# Mutations in an antibody Fv against a cupin domain protein

The target was a bacterial cupin type-2 domain-containing protein.

Target sequence: MKISANKLLQQIPGAITENWPMGERFARGLNHGSMSVELYAPQNEDPQKPHDQDELYFIIEGSSLLLIEDSEFECAPGDAFFVKAGQAHHFFKFSEDFKTWVVFWGPMGGEADLP

Starting Fv, with heavy (H:) and light (L:) chains each numbered sequentially: VH: QVQLVQSGAEVKKPGASVKVSCKAFGYTFTDDYIHWVRQAPGQGLEWVGWINPLNGNTNYAQKFQGRVTMTRDTSISTAYMELSRLRSDDTAVYYCARTGRHSGRLYIWGQGTMVTVSS VL: DIQMTQSPSSVSASVGDRVTIACRASESVSILLNWYQQRPGKAPQLLIYAASYLHSGVPSRFSGSGSGTDFTLTINSLQPEDFATYYCQQHFRDVATFGGGTKLEIK

Predicted complex (target, then binder):
Amino acid sequence: MKISANKLLQQIPGAITENWPMGERFARGLNHGSMSVELYAPQNEDPQKPHDQDELYFIIEGSSLLLIEDSEFECAPGDAFFVKAGQAHHFFKFSEDFKTWVVFWGPMGGEADLP
Amino acid sequence: QVQLVQSGAEVKKPGASVKVSCKAFGYTFTDDYIHWVRQAPGQGLEWVGWINPLNGNTNYAQKFQGRVTMTRDTSISTAYMELSRLRSDDTAVYYCARTGRHSGRLYIWGQGTMVTVSS
Amino acid sequence: DIQMTQSPSSVSASVGDRVTIACRASESVSILLNWYQQRPGKAPQLLIYAASYLHSGVPSRFSGSGSGTDFTLTINSLQPEDFATYYCQQHFRDVATFGGGTKLEIK
């Protein structure tokens, strides 16, 4: 199964909500079990709050900073970032073309750490 | 407007079954889980289980294993909860509720369906 | 199973009072704890999620804190519309468990 970032971008903005008064900046491309793969293309500010699933970001285009709790990271295409379930995070100072895949998976509270 | 609309009140005898419906409006039905929560008169909230409308997978509270079946019909954006072998202590308001995005919080609730079990 | 102990079971208070409601989990639930308000004859409504984040439209007099096993809901300067029953709910490991509820009554 193939999903296209360009095709998903055509669905953004999505629904108007209180957190997204100009429409949602994400589009779901794939669901399988607990896993979803979404395109995320924030604009102006990133209002996201902690999620209860583990998530991975795979940067597609543009530049940004990413704050995960107290740690700050520079984001560039080809970078990947793991955010544990419950960790506060958001992108900021992102370019207008900034977009990323985000993959959510696993149980509420995240997967157990197994060696 | 995102909302969940439930079927009307039911009166059943002990030993019967009841099937409550929960129709979703204003969002893509398969995006998020539907939970069922009940409340006996004068009592607290009790979780019954959830269904993932995308694939039909369910998780039931241990108390209801073997008596509850949760299903959905994606063509009409409707979830169902069926409770069998009813007893008088199954008398309660049954709520459906939708989770938030990638969250277990129950932020959209149906209006509730009163199920009365009496002889 | 994770058990949620909520206290007190009821509290009498006056408009303008500060009220604190506690919720304790039998094992860690991280920050996966929500608070709900239920007015008589109505469905519950989400107040707070992820222990401390206010749901959209919830007045700032409500606040939540805690992580792991011990959680607190605080209502500063009670208003007439705040007299209701309050429930905590954990959802760790894909199971939801509610506390027993705290009924907040007008004195």

All structures here were computed rather than measured, so every effect on binding should be read as a prediction.

Step 1. L:leucine 32, which lay in CDR-L1 against target Asp52, Met108 and Gly109, was mutated to arginine. Predicted affinity decreased sharply, and the starting design remained the parent. The mutant could not be placed reliably on the target. Although arginine might have paired with target Asp52, its long, charged side chain probably did not fit a space that suited a compact hydrophobic one.

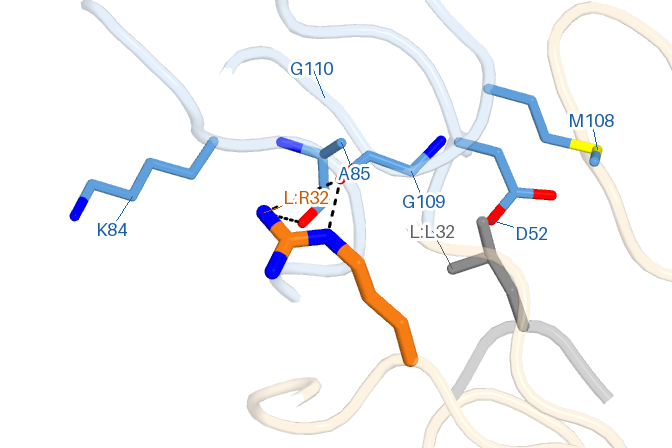
L:leucine 32 (gray) to arginine (orange), with target residues in blue, including Asp52, Ala85, Met108 and Gly109. Throughout, dashed lines are the polar contacts of just the one model drawn; the discussion ignores those that don't recur across predictions.

Step 2. H:arginine 101 in CDR-H3 was mutated to aspartate. The arginine formed a salt bridge with target Glu38, hydrogen-bonded to target His51 and rested on target Phe26 and Phe104. The mutation was predicted to destabilize the complex severely and was dropped. No dependable binding mode emerged. The charge reversal likely turned attraction to target Glu38 into repulsion, with a side chain too short to reach the aromatic rings.

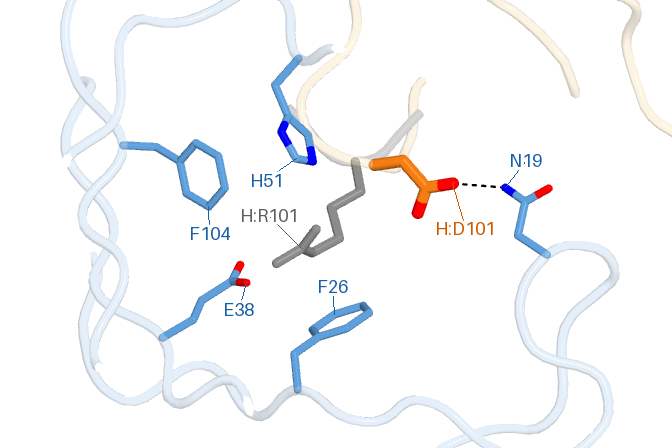
H:arginine 101 to aspartate, with target Asn19, Phe26, Glu38, His51 and Phe104.

Step 3. The neighboring H:histidine 102 was mutated to methionine. On the target, the histidine hydrogen-bonded to Glu38 and Gln53, sat against Glu38, His51 and Phe104, and shared a backbone hydrogen bond with Asp52. The mutant was expected to be a much weaker binder, so the parent was kept. Its position on the target was too uncertain to assign contacts. Methionine lacks the flat ring and hydrogen-bonding nitrogens of histidine, which this partly polar site probably required.

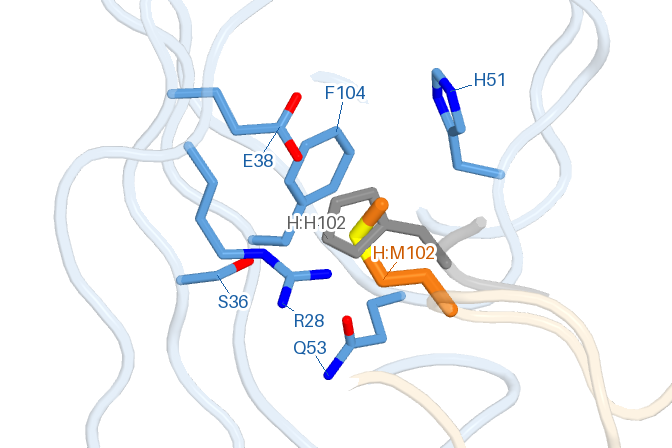
H:histidine 102 to methionine, among target residues including Glu38, His51, Gln53 and Phe104.

Step 4. H:threonine 30, a CDR-H1 residue that only grazed target Arg28, was mutated to tryptophan. The predicted effect was roughly neutral, and the mutation was not adopted. Tryptophan found no lasting contact with the target, which suggested that this peripheral position could accommodate a large ring but offered it nothing to bind.

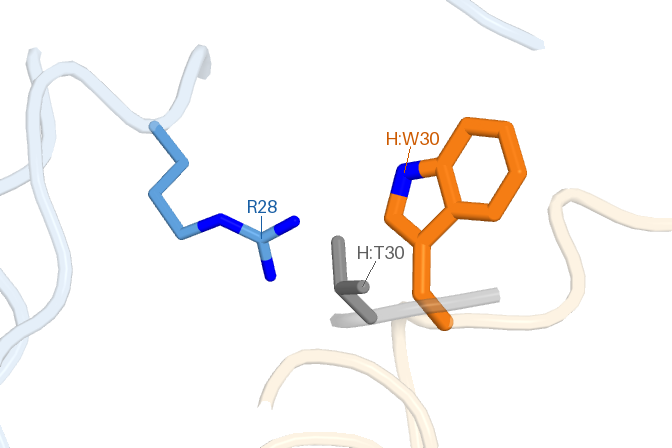
H:threonine 30 to tryptophan, with target Arg28.

Step 5. H:arginine 105, in CDR-H3 but without any consistent target contact, was mutated to tyrosine. Predicted affinity increased greatly, and the mutant became the parent. The tyrosine itself only brushed target Asp52. Elsewhere, L:His91 gained a hydrogen bond to target Asp52 and packing against target Met108, H:Ser103 lost its hydrogen bond to that aspartate, and H:Arg101 came close to the like-charged target Arg28. These shifts did not clearly explain so large a gain. The tyrosine may have acted indirectly, by supporting the loop's bound shape or removing a positive charge from it.

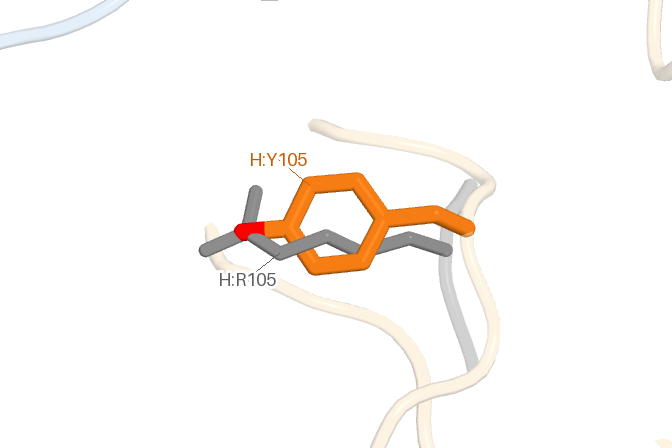
H:arginine 105 to tyrosine, with no target residue near enough to be drawn.

Step 6. H:threonine 99, another CDR-H3 residue with no persistent target contact, was mutated to serine. The predicted effect was negative, and threonine was retained. Serine did not engage the target either, but H:Arg101 lost its hydrogen bond to target His51 and settled against target Arg28. The branched threonine may have helped hold the loop in position.

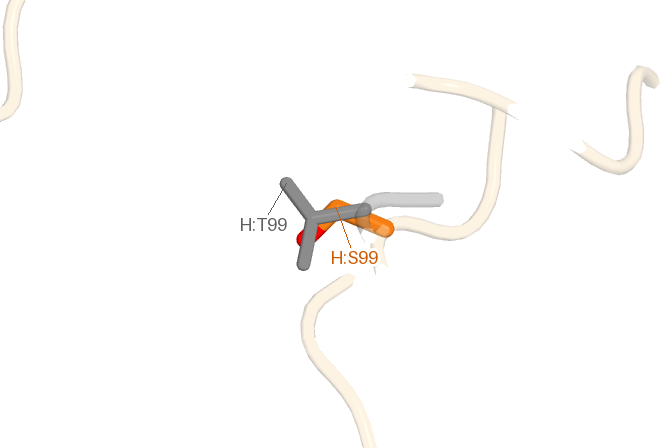
H:threonine 99 to serine, with no target residue within drawing range.

Step 7. L:tyrosine 53, which lay in CDR-L2 across target Lys49 and Pro50, was mutated to arginine. This was predicted to destabilize the complex and was not kept. Arginine still reached target Pro50, but both it and L:Tyr49 were out of contact with target Lys49. Among several more distant shifts, H:Arg101 lost its hydrogen bond to target His51. An aromatic ring probably covered the proline and the lysine's hydrocarbon stem better than a flexible chain carrying the same charge as the lysine.

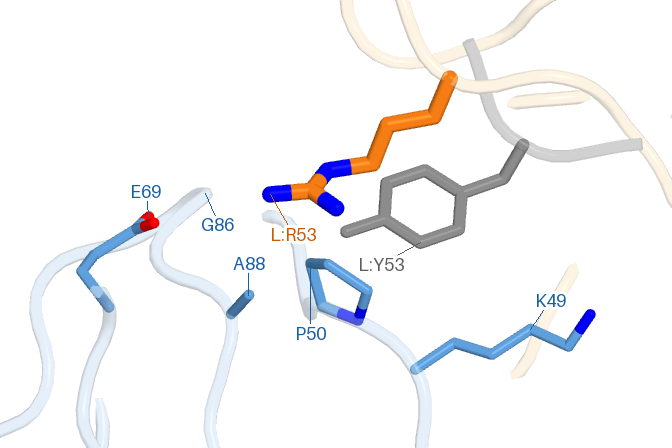
L:tyrosine 53 to arginine, with target residues including Lys49, Pro50 and Ala88.

Step 8. L:isoleucine 31 in CDR-L1, which rested on target Gly86, was mutated to threonine. The resulting design was expected to be a stronger binder and replaced the parent. Threonine made no stable contact with the target, so the contacts did not account for the gain. One possibility was that a small polar residue suited the exposed backbone of this target loop better than a larger hydrophobic one.

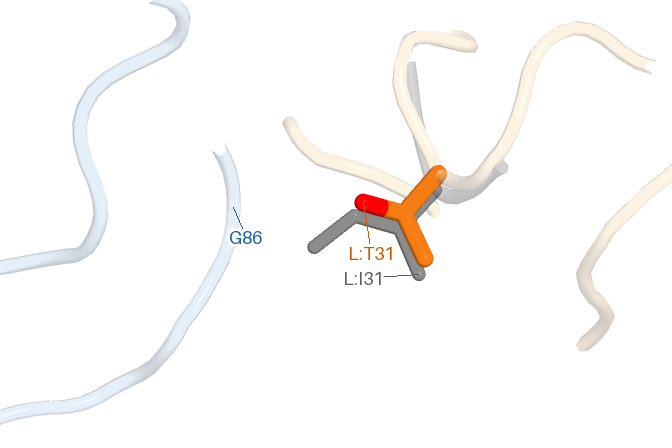
L:isoleucine 31 to threonine, with target Gly86.

Step 9. In the parent now carrying H:Tyr105 and L:Thr31, L:tyrosine 53 was mutated to glycine, removing the ring that covered target Lys49 and Pro50. Predicted affinity decreased, and the tyrosine stayed. Glycine held on to neither residue. Lost packing was the simplest explanation, perhaps compounded by a more flexible CDR-L2.

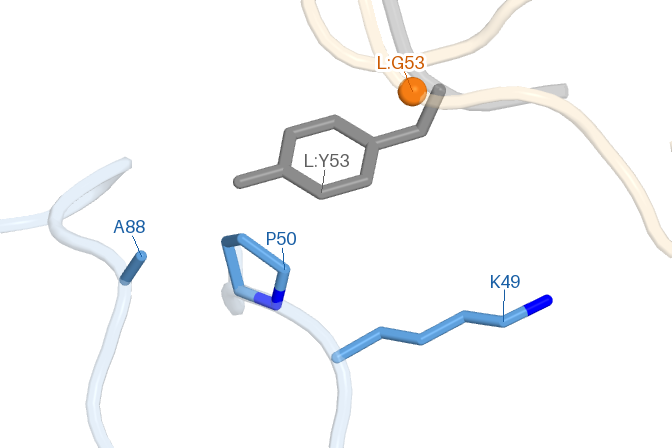
L:tyrosine 53 to glycine, with target Lys49, Pro50 and Ala88.

Step 10. L:histidine 91 in CDR-L3 was mutated to tyrosine. The histidine hydrogen-bonded to target Asp52 and pressed against both that residue and target Met108. The mutation had a negative predicted effect and was set aside. Tyrosine reproduced the same contacts, which left the result unexplained, though its larger ring may have crowded the site.

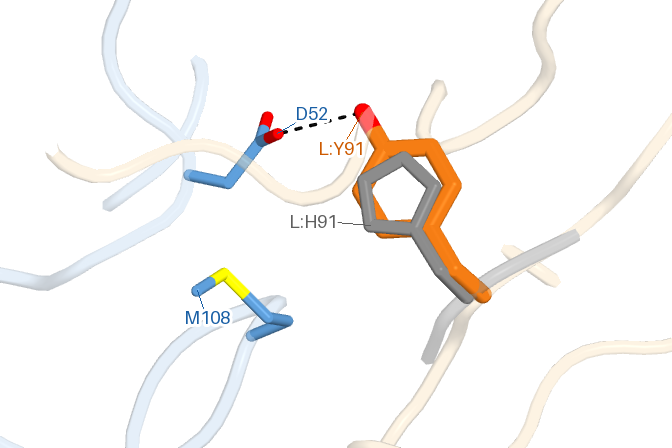
L:histidine 91 to tyrosine, with target Asp52 and Met108.

Step 11. L:arginine 93 in CDR-L3, whose backbone hydrogen-bonded to that of target Met108, was mutated to glutamate. A weaker binder was expected, so the parent was unchanged. The backbone bond survived, and H:His102 regained packing against target Glu38, so the contacts showed no cause. Longer-range electrostatics may have contributed, since the mutation put a negative charge near the target's acidic C-terminal tail.

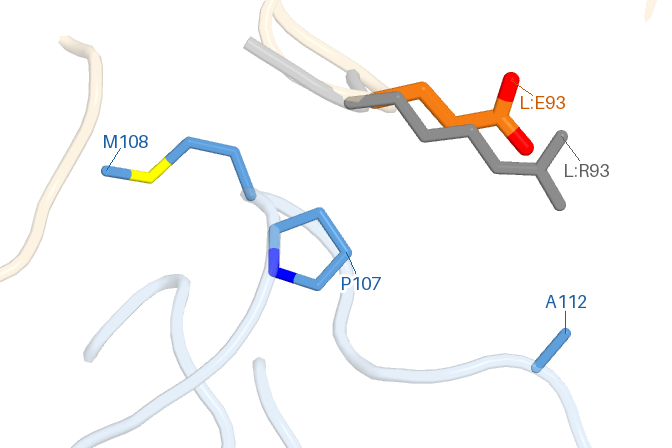
L:arginine 93 to glutamate, with target Pro107, Met108 and Ala112.

Step 12. H:arginine 101 was mutated to asparagine. In this parent the arginine lay on target Phe26, formed a salt bridge with target Glu38 and hydrogen-bonded to target His51, while sitting near the positive charge of target Arg28. Predicted affinity decreased, and arginine was retained. Asparagine made a hydrogen bond to target Arg28 but lost the other interactions. Relief from the neighboring like charge apparently did not make up for the loss of arginine's reach and salt bridge.

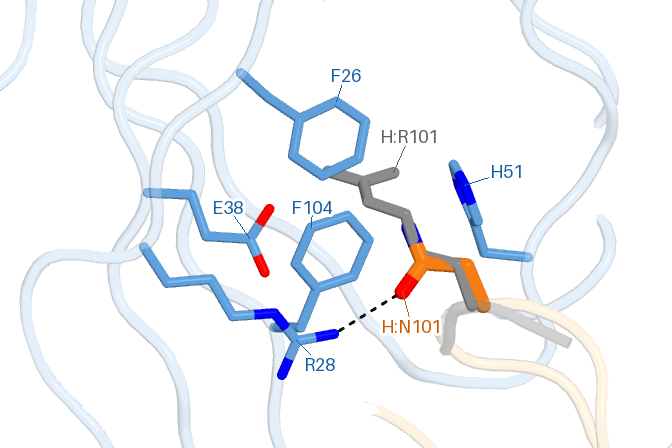
H:arginine 101 to asparagine, with target Phe26, Arg28, Glu38, His51 and Phe104.

Step 13. L:tyrosine 53, in contact with target Lys49 and Pro50, was mutated to glutamine. The predicted effect was negative, and the mutation was discarded. Glutamine kept only the proline contact. Because it is uncharged, the result suggested that charge alone had not caused the loss with arginine, and that the broad face of the ring mattered.

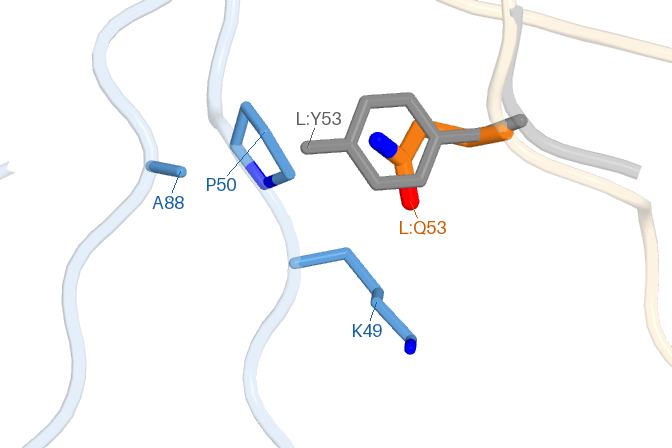
L:tyrosine 53 to glutamine, with target Lys49, Pro50 and Ala88.

Step 14. L:aspartate 94 in CDR-L3 was mutated to histidine. The aspartate sat against target Pro107 and hydrogen-bonded to the backbone of target Met108. The change was predicted to destabilize the complex and was not carried forward. Histidine preserved the proline contact but lost the hydrogen bond, probably because its ring could not place an acceptor where the carboxylate had been.

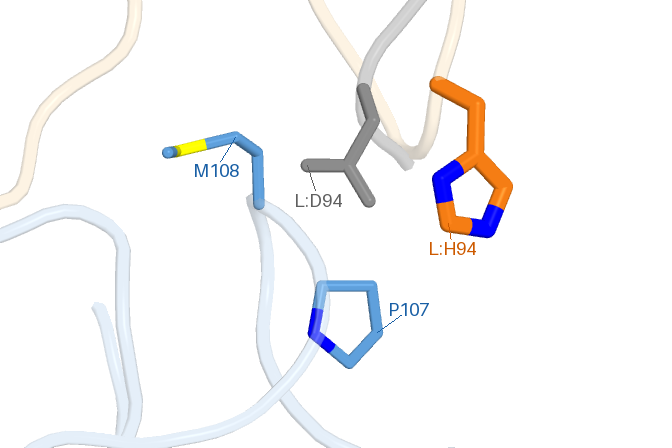
L:aspartate 94 to histidine, with target Pro107 and Met108.

Step 15. L:tyrosine 53, whose ring spanned target Lys49 and Pro50, was mutated to asparagine. This mutant was expected to be a weaker binder, and the parent stood. Asparagine only skimmed the two residues, while L:Arg93 picked up a contact with target Pro107. As with arginine, glycine and glutamine, the likely cost was the loss of aromatic packing.

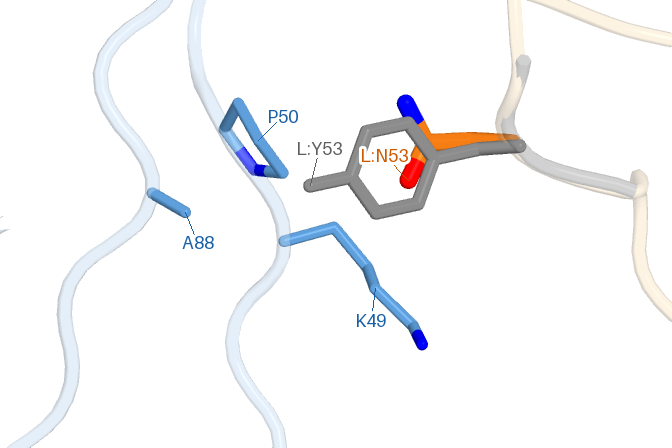
L:tyrosine 53 to asparagine, with target Lys49, Pro50 and Ala88.

Step 16. L:aspartate 94, which touched target Pro107 and bonded to the backbone of target Met108, was mutated to serine. Predicted affinity decreased, so aspartate was kept. Serine held the hydrogen bond but lost the proline contact, the reverse of histidine. Aspartate seemed to be favored for supplying both, although its negative charge, absent from both variants, may also have mattered.

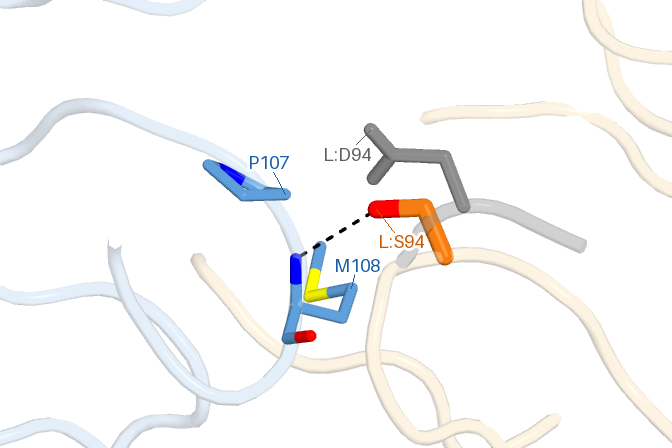
L:aspartate 94 to serine, with target Pro107 and Met108.

Step 17. L:histidine 91, which lay against target Asp52 and Met108 and hydrogen-bonded to the former, was mutated to leucine. The mutation was predicted to stabilize the complex and was adopted. Leucine gave up the aspartate and kept the methionine contact. L:Leu32 shifted from target Met108 and Gly109 to target Ala85, and new hydrogen bonds ran from L:Thr31 to the backbone of target Gly86 and from H:Asn55 to the backbone of target Gly33. A moderately sized aliphatic residue probably fitted beside the methionine better than histidine or tyrosine, and may have let the surrounding loops settle.

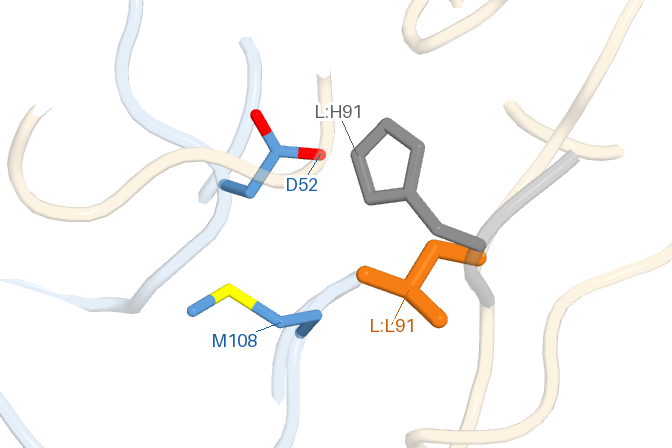
L:histidine 91 to leucine, with target Asp52 and Met108.

The best design combined H:arginine 105 to tyrosine, L:isoleucine 31 to threonine and L:histidine 91 to leucine. It was expected to be a much stronger binder than the starting Fv, and its interface was modeled with confidence.

Final sequence: VH: QVQLVQSGAEVKKPGASVKVSCKAFGYTFTDDYIHWVRQAPGQGLEWVGWINPLNGNTNYAQKFQGRVTMTRDTSISTAYMELSRLRSDDTAVYYCARTGRHSGYLYIWGQGTMVTVSS VL: DIQMTQSPSSVSASVGDRVTIACRASESVSTLLNWYQQRPGKAPQLLIYAASYLHSGVPSRFSGSGSGTDFTLTINSLQPEDFATYYCQQLFRDVATFGGGTKLEIK

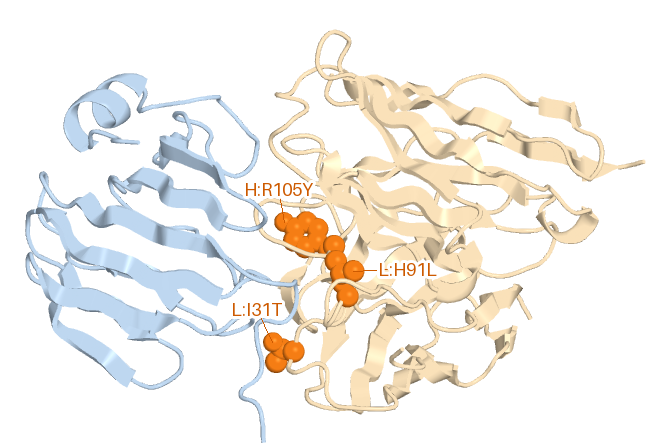
The whole final complex, with the target in pale blue, the binder in pale orange and the side chains that differ from the start as orange spheres.

In the heavy chain, the predictions favored a CDR-H3 anchored around target Glu38. This called for a long, positive H:Arg101 to form the salt bridge and reach target Phe26, and for the hydrogen-bonding ring of H:His102 to engage target Glu38 and Gln53 while lying against target His51 and Phe104. Supporting residues also counted despite little direct contact, with tyrosine strongly preferred to arginine at H:105 and threonine preferred to serine at H:99.

In the light chain, the predictions favored aliphatic leucines at L:32 and L:91, a small polar L:Thr31 near target Gly86, an aromatic L:Tyr53 over target Lys49 and Pro50, and a short, acidic L:Asp94 engaging both target Pro107 and the backbone of target Met108. They argued most strongly against arginine at L:32, a charge reversal at H:101 and methionine at H:102. They also disfavored removing the ring at L:53, placing a larger ring at L:91, reversing the charge at L:93 and keeping only part of the aspartate's contacts at L:94.